Researcher: The target is small ribosomal subunit protein bS16 from Rhodovibrio.

Target sequence: MALAIRLQRGGAKKRPHFRIVVADNRSPRDGRFIETLGYYNPMVAPDHPDRQKVKTERAKYWIDQGAKPSDRVHRILSQAQVVPAFEVPKNQTKKNKPKAKAQERMEEERKRQEEAAKQAAEPADEGESAS

Starting binder: SKRAFLREFSRFRKLPAKFVEQGDVRKTRALYRELYRFREEFERLFDDRETVEDMEDLLEFMKEWIRENSQ

The predicted pose of the binder on its target:
């Protein structure tokens, strides 16, 4: 039996809250699970105290039993010091370390797109103005 | 500026639950499209995987809710 530690939609169906669960890898994502290890709330910023919670002793137990955490769960567990953090790939396949100049250029393009969408979506005093 | 993006995303973080609680499929679908583009732009500009993962989780939540409430 292959075990996974993954995020399952939890709480009220109308809220983006996730439970961190141990489940059989073959089970549906939102189906039966073996144990709840905590929760994760993407609605709040990473600094928020209710952002996530991990039952570290139970998580460590299931890791020791060979359960494989998903990438998101792995990050959460590393922040709780249950597992080491992901290592950066040797080549950094995502070479998105743009210089400040490139970031500024792309920020300007995004802002232009937002201003255009804002003018189309909302009745503003000035159809062309954005502040 | 990354700070401007994060401030805008703070607005996005709360909207999925709000529109879903209202049962507003149109607003939820529109928000999904906006956040989808926002995430792609943010990911190209910044190396902040945790924030991108939050965006992806909100996108997945909205996609599944829309599917369930449009059928």
């Amino acid at each position: 039996m292959a075990l996974a530690i993954r995020l399952q939609r939890g709480g009220a169906k109308k809220r983006p809250h996730f439970r961190i669960v141990v489940a059989d890898n073959r089970s549906p994502r939102d189906g039966r699970f073996i144990e709840t290890l905590g929760y994760y709330n993407p609605m709040v910023a990473p600094d928020h105290p209710d952002r996530q919670k991990v039952k570290t002793e139970r998580a460590k137990y299931w890791i020791d039993q060979g359960a494989k955490p998903s990438d998101r769960v792995h990050r959460i567990l590393s922040q709780a010091q249950v597992v080491p953090a992901f290592e950066v790939p040797k080549n950094q396949t995502k070479k998105n370390k743009p210089k400040a100049k490139a970031q500024e250029r792309m920020e300007e393009e995004r802002k232009r797109q937002e201003e255009a969408a804002k003018q189309a979506a909302e009745p503003a005093d000035e159809g062309e103005s954005a502040s | 500026s990354k700070r401007a993006f994060l401030r805008e995303f703070s607005r996005f973080r709360k909207l999925p639950a709000k529109f879903v609680e209202q049962g507003d499929v149109r607003k939820t679908r529109a928000l999904y499209r906006e956040l989808y583009r926002f995430r792609e732009e943010f990911e190209r500009l910044f190396d902040d995987r945790e924030t991108v993962e939050d965006m992806e989780d909100l996108l997945e939540f909205m996609k599944e809710w829309i599917r369930e409430n449009s059928q």

Modeller: All structures and outcomes here are computed, not measured, with each swap judged by how a prediction model scores the interface.

Researcher: What do the swaps D57G and E60L do to the starting binder?

Modeller: The ranking hardly moves, so the start remains our baseline. Both remove acids from binder helix 3, but neither design has a reliable placement on the target, leaving no contacts to interpret.

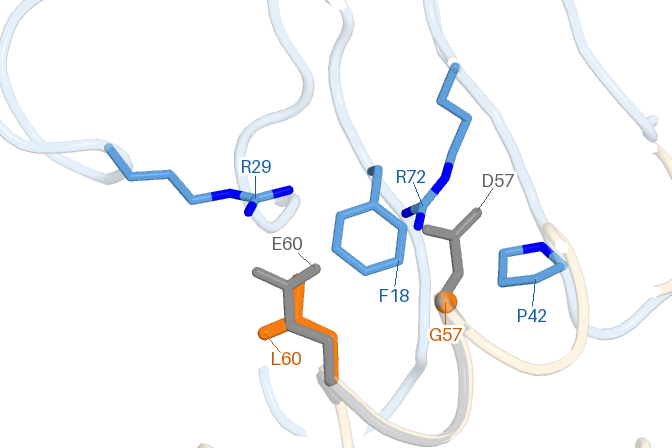
D57G and E60L with target Phe18, Arg29, Pro42 and Arg72; old side chains are gray, new ones orange and target residues blue. Each close-up shows one of several predicted models, with close polar atoms joined by dashes; the text goes by what most predictions agree on, which may be fewer bonds.

Researcher: What about A17R and E43K?

Modeller: Predicted affinity is about the same, and neither is kept. Extra positive charge on helices 1 and 2 leaves the binder's position just as uncertain.

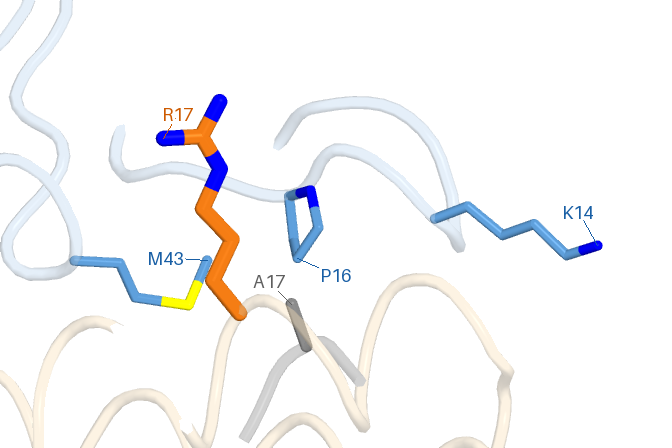
A17R with target Lys14, Pro16 and Met43.

Researcher: And F19Y with D54N?

Modeller: This candidate ranks higher and becomes the baseline. The binder now has a credible placement, in which its Asn54, on helix 3, hydrogen-bonds to target Arg51. Binder Tyr19 makes no consistent contact, so the neutral amide seems the likelier cause, though the swaps are not separated.

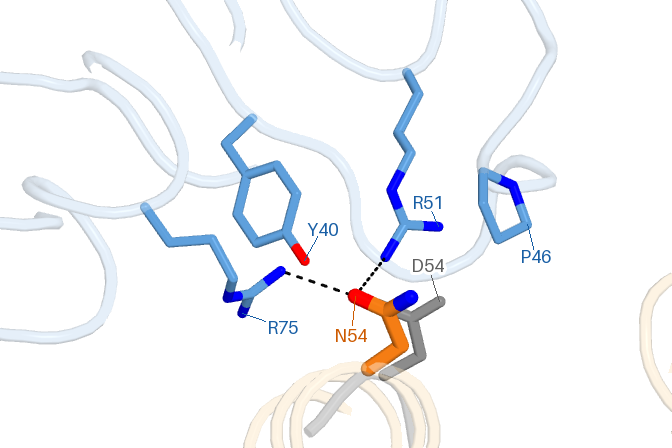
D54N with target Tyr40, Pro46, Arg51 and Arg75.

Researcher: How do E60I, F61W and E68G fare?

Modeller: They are predicted to destabilize the complex and are dropped. In the baseline, binder Glu60 and Glu68 form salt bridges with target Arg72 and Arg9 respectively, while binder Phe61 sits in a target patch including Pro16, Phe18, Pro42 and Met43. The candidate cannot be placed reliably. Lost charge pairs, an oversized tryptophan or a helix-loosening glycine could each contribute.

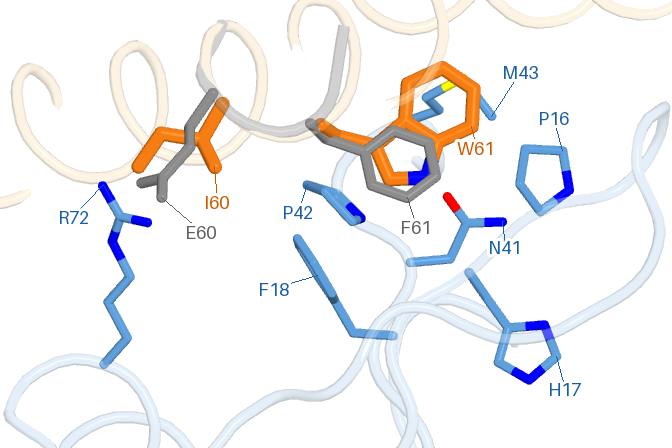
F61W and E60I with target Pro16, Phe18, Pro42, Met43 and Arg72.

Researcher: What happens with Y36W, R49V and K63M?

Modeller: Predicted affinity is far lower, so the baseline stays. Of the replaced residues, only binder Arg49 has a steady contact, against target Val88, and the candidate's placement is uncertain. Valine is shorter and less suited to a helix, but the contacts don't explain so large a fall.

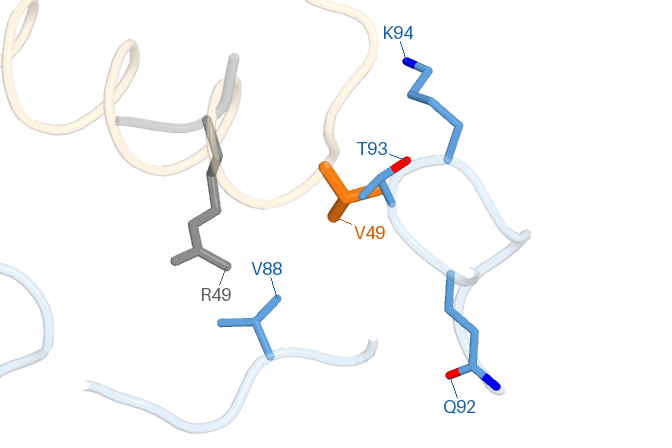
R49V with target Val88, Gln92, Thr93 and Lys94.

Researcher: And E68I with N69L, at the end of helix 3?

Modeller: That pair is inferior by the score and is discarded. Binder Glu68 pairs with target Arg9 in the baseline, and binder Asn69 grazes target Lys13. With both hydrophobic, no clear placement emerges, suggesting that this charged edge prefers polar partners.

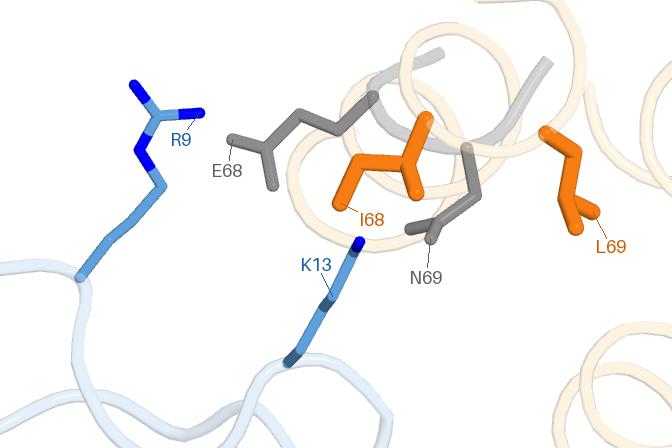
E68I and N69L with target Arg9 and Lys13.

Researcher: What do R13Q and P16A do in helix 1?

Modeller: They rank far higher and are carried forward. Binder Gln13 keeps the arginine's hydrogen bonds to the backbone of target Pro42 and Val44, adds packing against target Met43, and no longer puts a positive charge near target Arg51. Binder Ala16 meets that methionine as proline does, but should suit the helix better. The binder also shifts, bringing its Leu58 onto target Pro42. Either swap, or both, may be responsible.

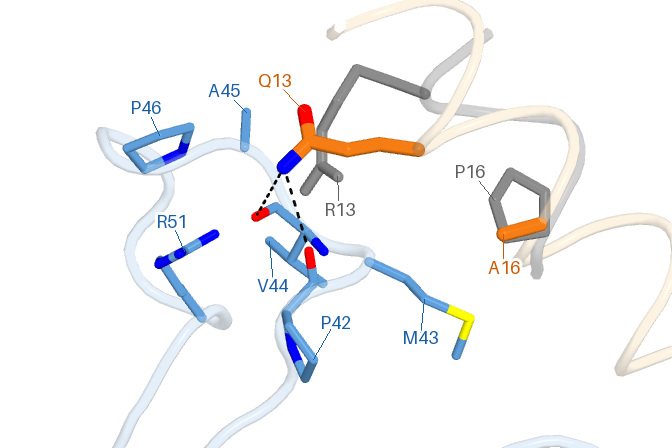
R13Q and P16A with target Pro42, Met43, Val44 and Arg51.

Researcher: How about S1Q and A17N?

Modeller: Predicted affinity is lower, and both are left behind. Binder position 1 has no steady contact either way. Binder Asn17 rests on target Met43 as alanine does, though the binder moves. A polar amide may be a poorer neighbor for that hydrophobic side chain.

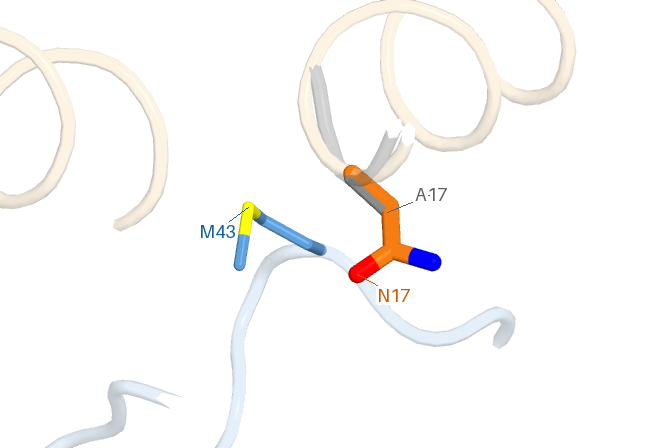
A17N with target Met43.

Researcher: And E21R with E64L?

Modeller: By the score it is roughly a tie, so the baseline holds. Binder Leu64 lies more fully against target Arg9 and Phe18 than glutamate does, whereas binder Arg21 loses most of the packing on target Lys14. The binder shifts, and gain and loss may cancel.

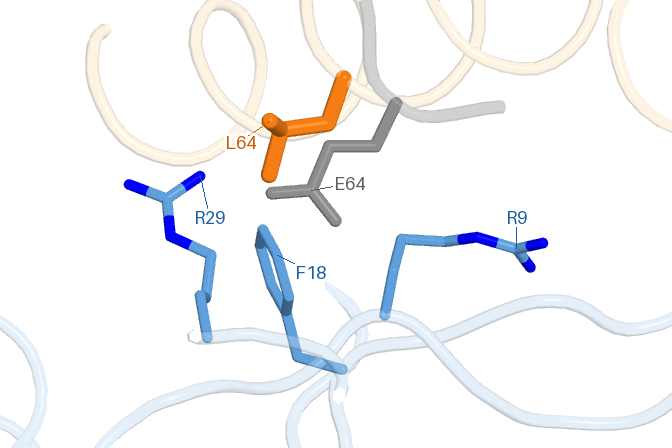
E64L with target Arg9, Phe18 and Arg29.

Researcher: What comes of E56L and F61Y?

Modeller: The candidate ranks lower and is set aside. Binder position 56 only brushes target Arg72 in either form. Binder Tyr61 gains target Arg9 but loses Pro42, and the binder's Val20 comes away from target Pro16 and Met43 as the chains rearrange. The added hydroxyl may fit this largely nonpolar patch poorly.

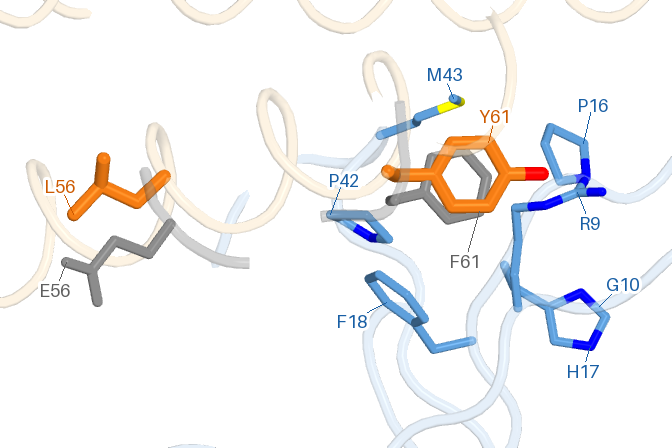
F61Y and E56L with target Arg9, Pro16, Phe18, Pro42 and Met43.

Researcher: What about S1A and N54S?

Modeller: They are predicted to destabilize the complex greatly, so neither stays. Binder position 1 still has no steady partner. Binder Ser54 scarcely reaches target Arg51, losing the asparagine's hydrogen bond, and the binder shifts. Serine is probably too short for that link.

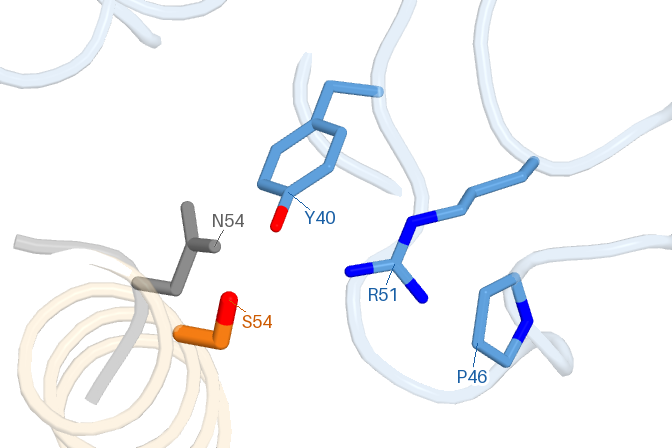
N54S with target Tyr40, Pro46 and Arg51.

Researcher: And K2Y with E21A?

Modeller: Predicted affinity is higher, making this the baseline. Unlike the lysine, binder Tyr2 lies against target Lys95 and Asn96. Binder Phe46, Asp47 and Asp48 also gain contacts with target Pro98, Lys99 and Lys95 respectively, while binder Ala21 loosens the contact with target Lys14. Replacing a positive charge with a ring plausibly suits the lysine-rich loop around target Lys95, although neither swap appears alone.

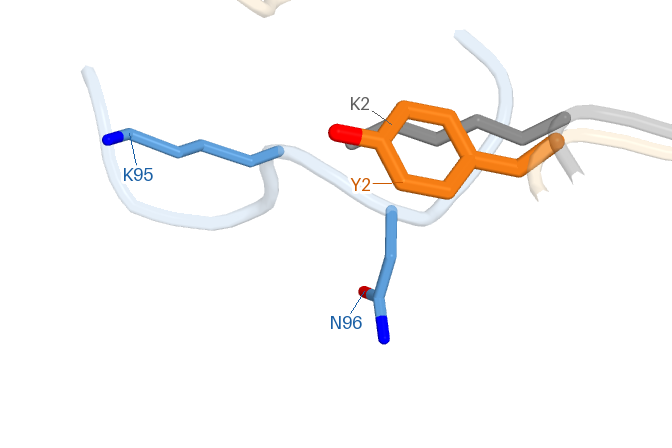
K2Y with target Lys95 and Asn96.

Researcher: How do A30R and F61L compare?

Modeller: They rank about level with the baseline and are not adopted. Binder position 30 has no steady contact before or after. Binder Leu61 keeps the phenylalanine's partners except target Arg9, suggesting that the patch does not require an aromatic ring.

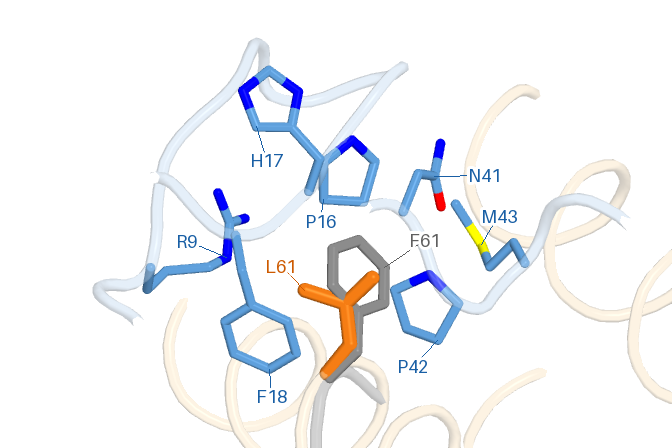
F61L with target Arg9, Pro16, Phe18, Pro42 and Met43.

Researcher: And if A30R comes with V20I?

Modeller: That candidate is inferior by the score, so the baseline stands. Binder Val20 touches target Pro16 and Met43, but isoleucine keeps only the proline, and binder Tyr2 loses target Lys95. Since binder Arg30 again has no steady partner, the extra bulk at position 20 is the likelier cause.

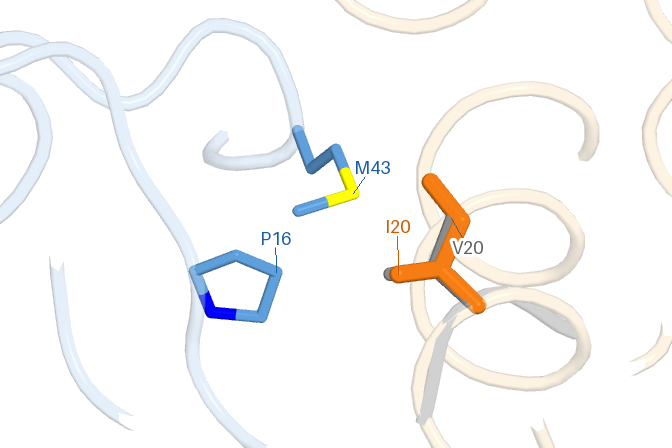
V20I with target Pro16 and Met43.

Researcher: What do E53Q and D57W do?

Modeller: Predicted affinity is much lower, and both are rejected. In the baseline, binder Glu53 forms a salt bridge with target Arg75, while binder Asp57 pairs with target Arg72 and hydrogen-bonds to target Tyr40. The candidate has no dependable placement. Removing both charges beside these arginines is probably costly, and tryptophan may also crowd the site.

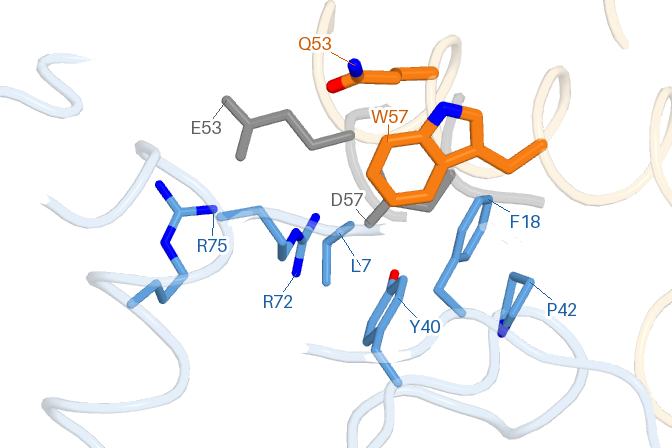
D57W and E53Q with target Tyr40, Pro42, Arg72 and Arg75.

Researcher: What about E50K and E68K?

Modeller: These rank lower and are not kept. Binder Lys50 loses the glutamate's salt bridge to target Lys95 and only skims target Gln79. Binder Lys68 faces target Arg9 with a like charge in place of a salt bridge. Packing on target Lys95, Pro98 and Lys99 also thins, consistent with a basic surface disfavoring more positive charge.

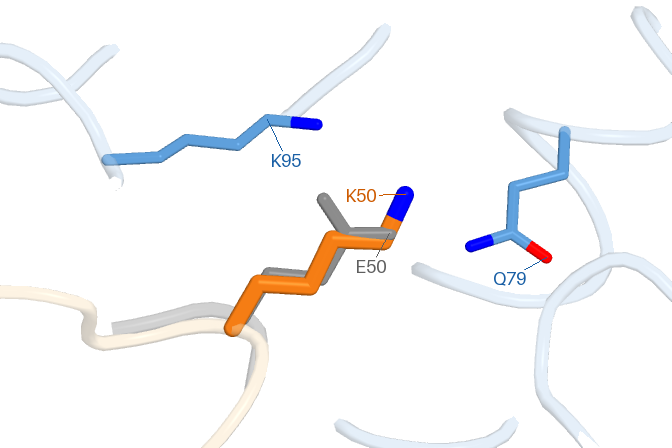
E50K with target Gln79 and Lys95.

Researcher: And E34S, E50Q and F61L together?

Modeller: This candidate is superior by the score and becomes the baseline. Binder position 34 has no steady contact either way, and binder Gln50 trades the bridge to target Lys95 for glancing contacts with target Arg75 and Gln79. Binder Leu61 holds the hydrophobic patch, while binder Asp57, Glu60 and Trp65 gain target Pro42, Phe18 and the Lys13 backbone respectively. Yet F61L with A30R makes similar contacts and only ties, so the source of the gain is unclear.

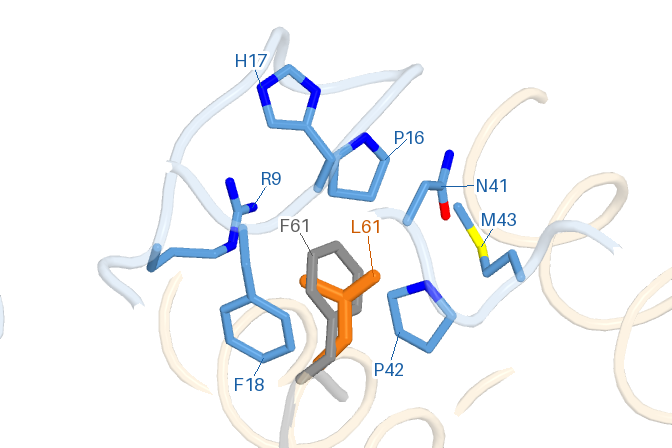
F61L with target Arg9, Pro16, His17, Phe18, Pro42 and Met43.

Researcher: What happens with Y2Q and L61M?

Modeller: They rank far lower and are dropped. Binder Gln2 loses the tyrosine's contacts with target Lys95 and Asn96, and binder Met61 loses target Met43. The binder shifts, separating its Glu60 from target Phe18 and Arg29. Two regions suffer at once, so neither swap can take all the blame.

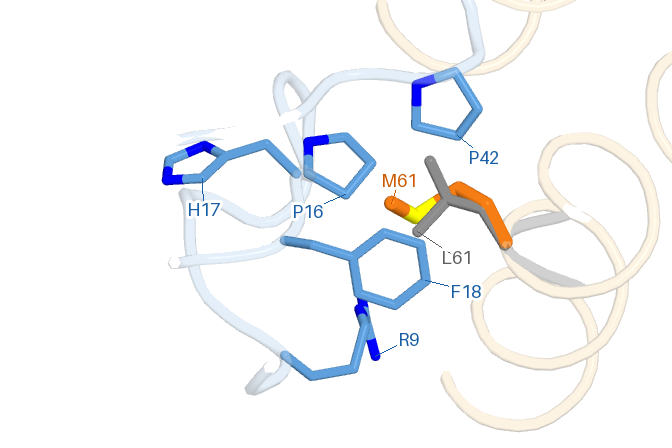
L61M with target Arg9, Pro16, His17, Phe18 and Pro42.

Researcher: Which design is best overall?

Modeller: The one carrying K2Y, R13Q, P16A, F19Y, E21A, E34S, E50Q, D54N and F61L. It ranks far above the start, with a confidently predicted interface.

Its sequence: SYRAFLREFSRFQKLAAKYVAQGDVRKTRALYRSLYRFREEFERLFDDRQTVENMEDLLELMKEWIRENSQ

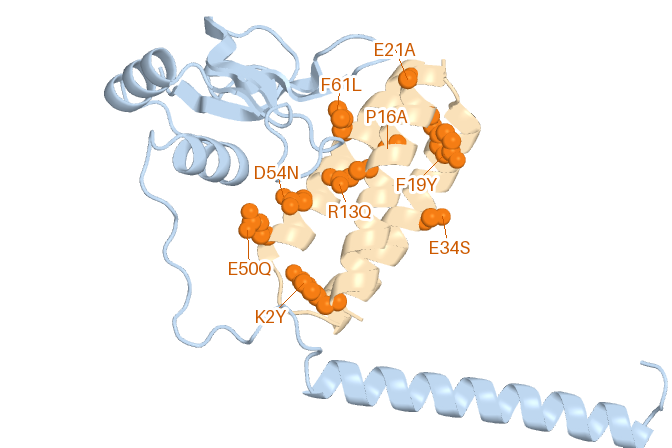
The final complex, with the target pale blue, the binder pale orange and side chains that differ from the start as orange spheres.

Researcher: So what does this target want from a binder?

Modeller: The predictions favor a hydrophobic center with polar and acidic surroundings, carried mainly by helix 3. Leucine or phenylalanine at binder position 61 covers target Pro16, His17, Phe18, Pro42 and Met43, supported by binder Leu58 and the small Ala16, Ala17 and Val20 of helix 1.

Around that center, they favor acids at binder positions 53 and 57 for target Arg72 and Arg75, at 60 for target Arg29, and at 68 for target Arg9. Neutral amides supply hydrogen bonds, from binder Gln13 to the backbone of target Pro42 and Val44, and from binder Asn54 to target Arg51 and Arg75. Binder Tyr2 extends the interface to target Lys95 and Asn96.

Because the swaps come in groups, the cautions are inferences: avoid positive charges beside the target's arginines, stripping the acids that pair with them, or shortening binder Asn54. The predictions also lean against asparagine at binder position 17, extra bulk at 20, and tryptophan, tyrosine or methionine at 61.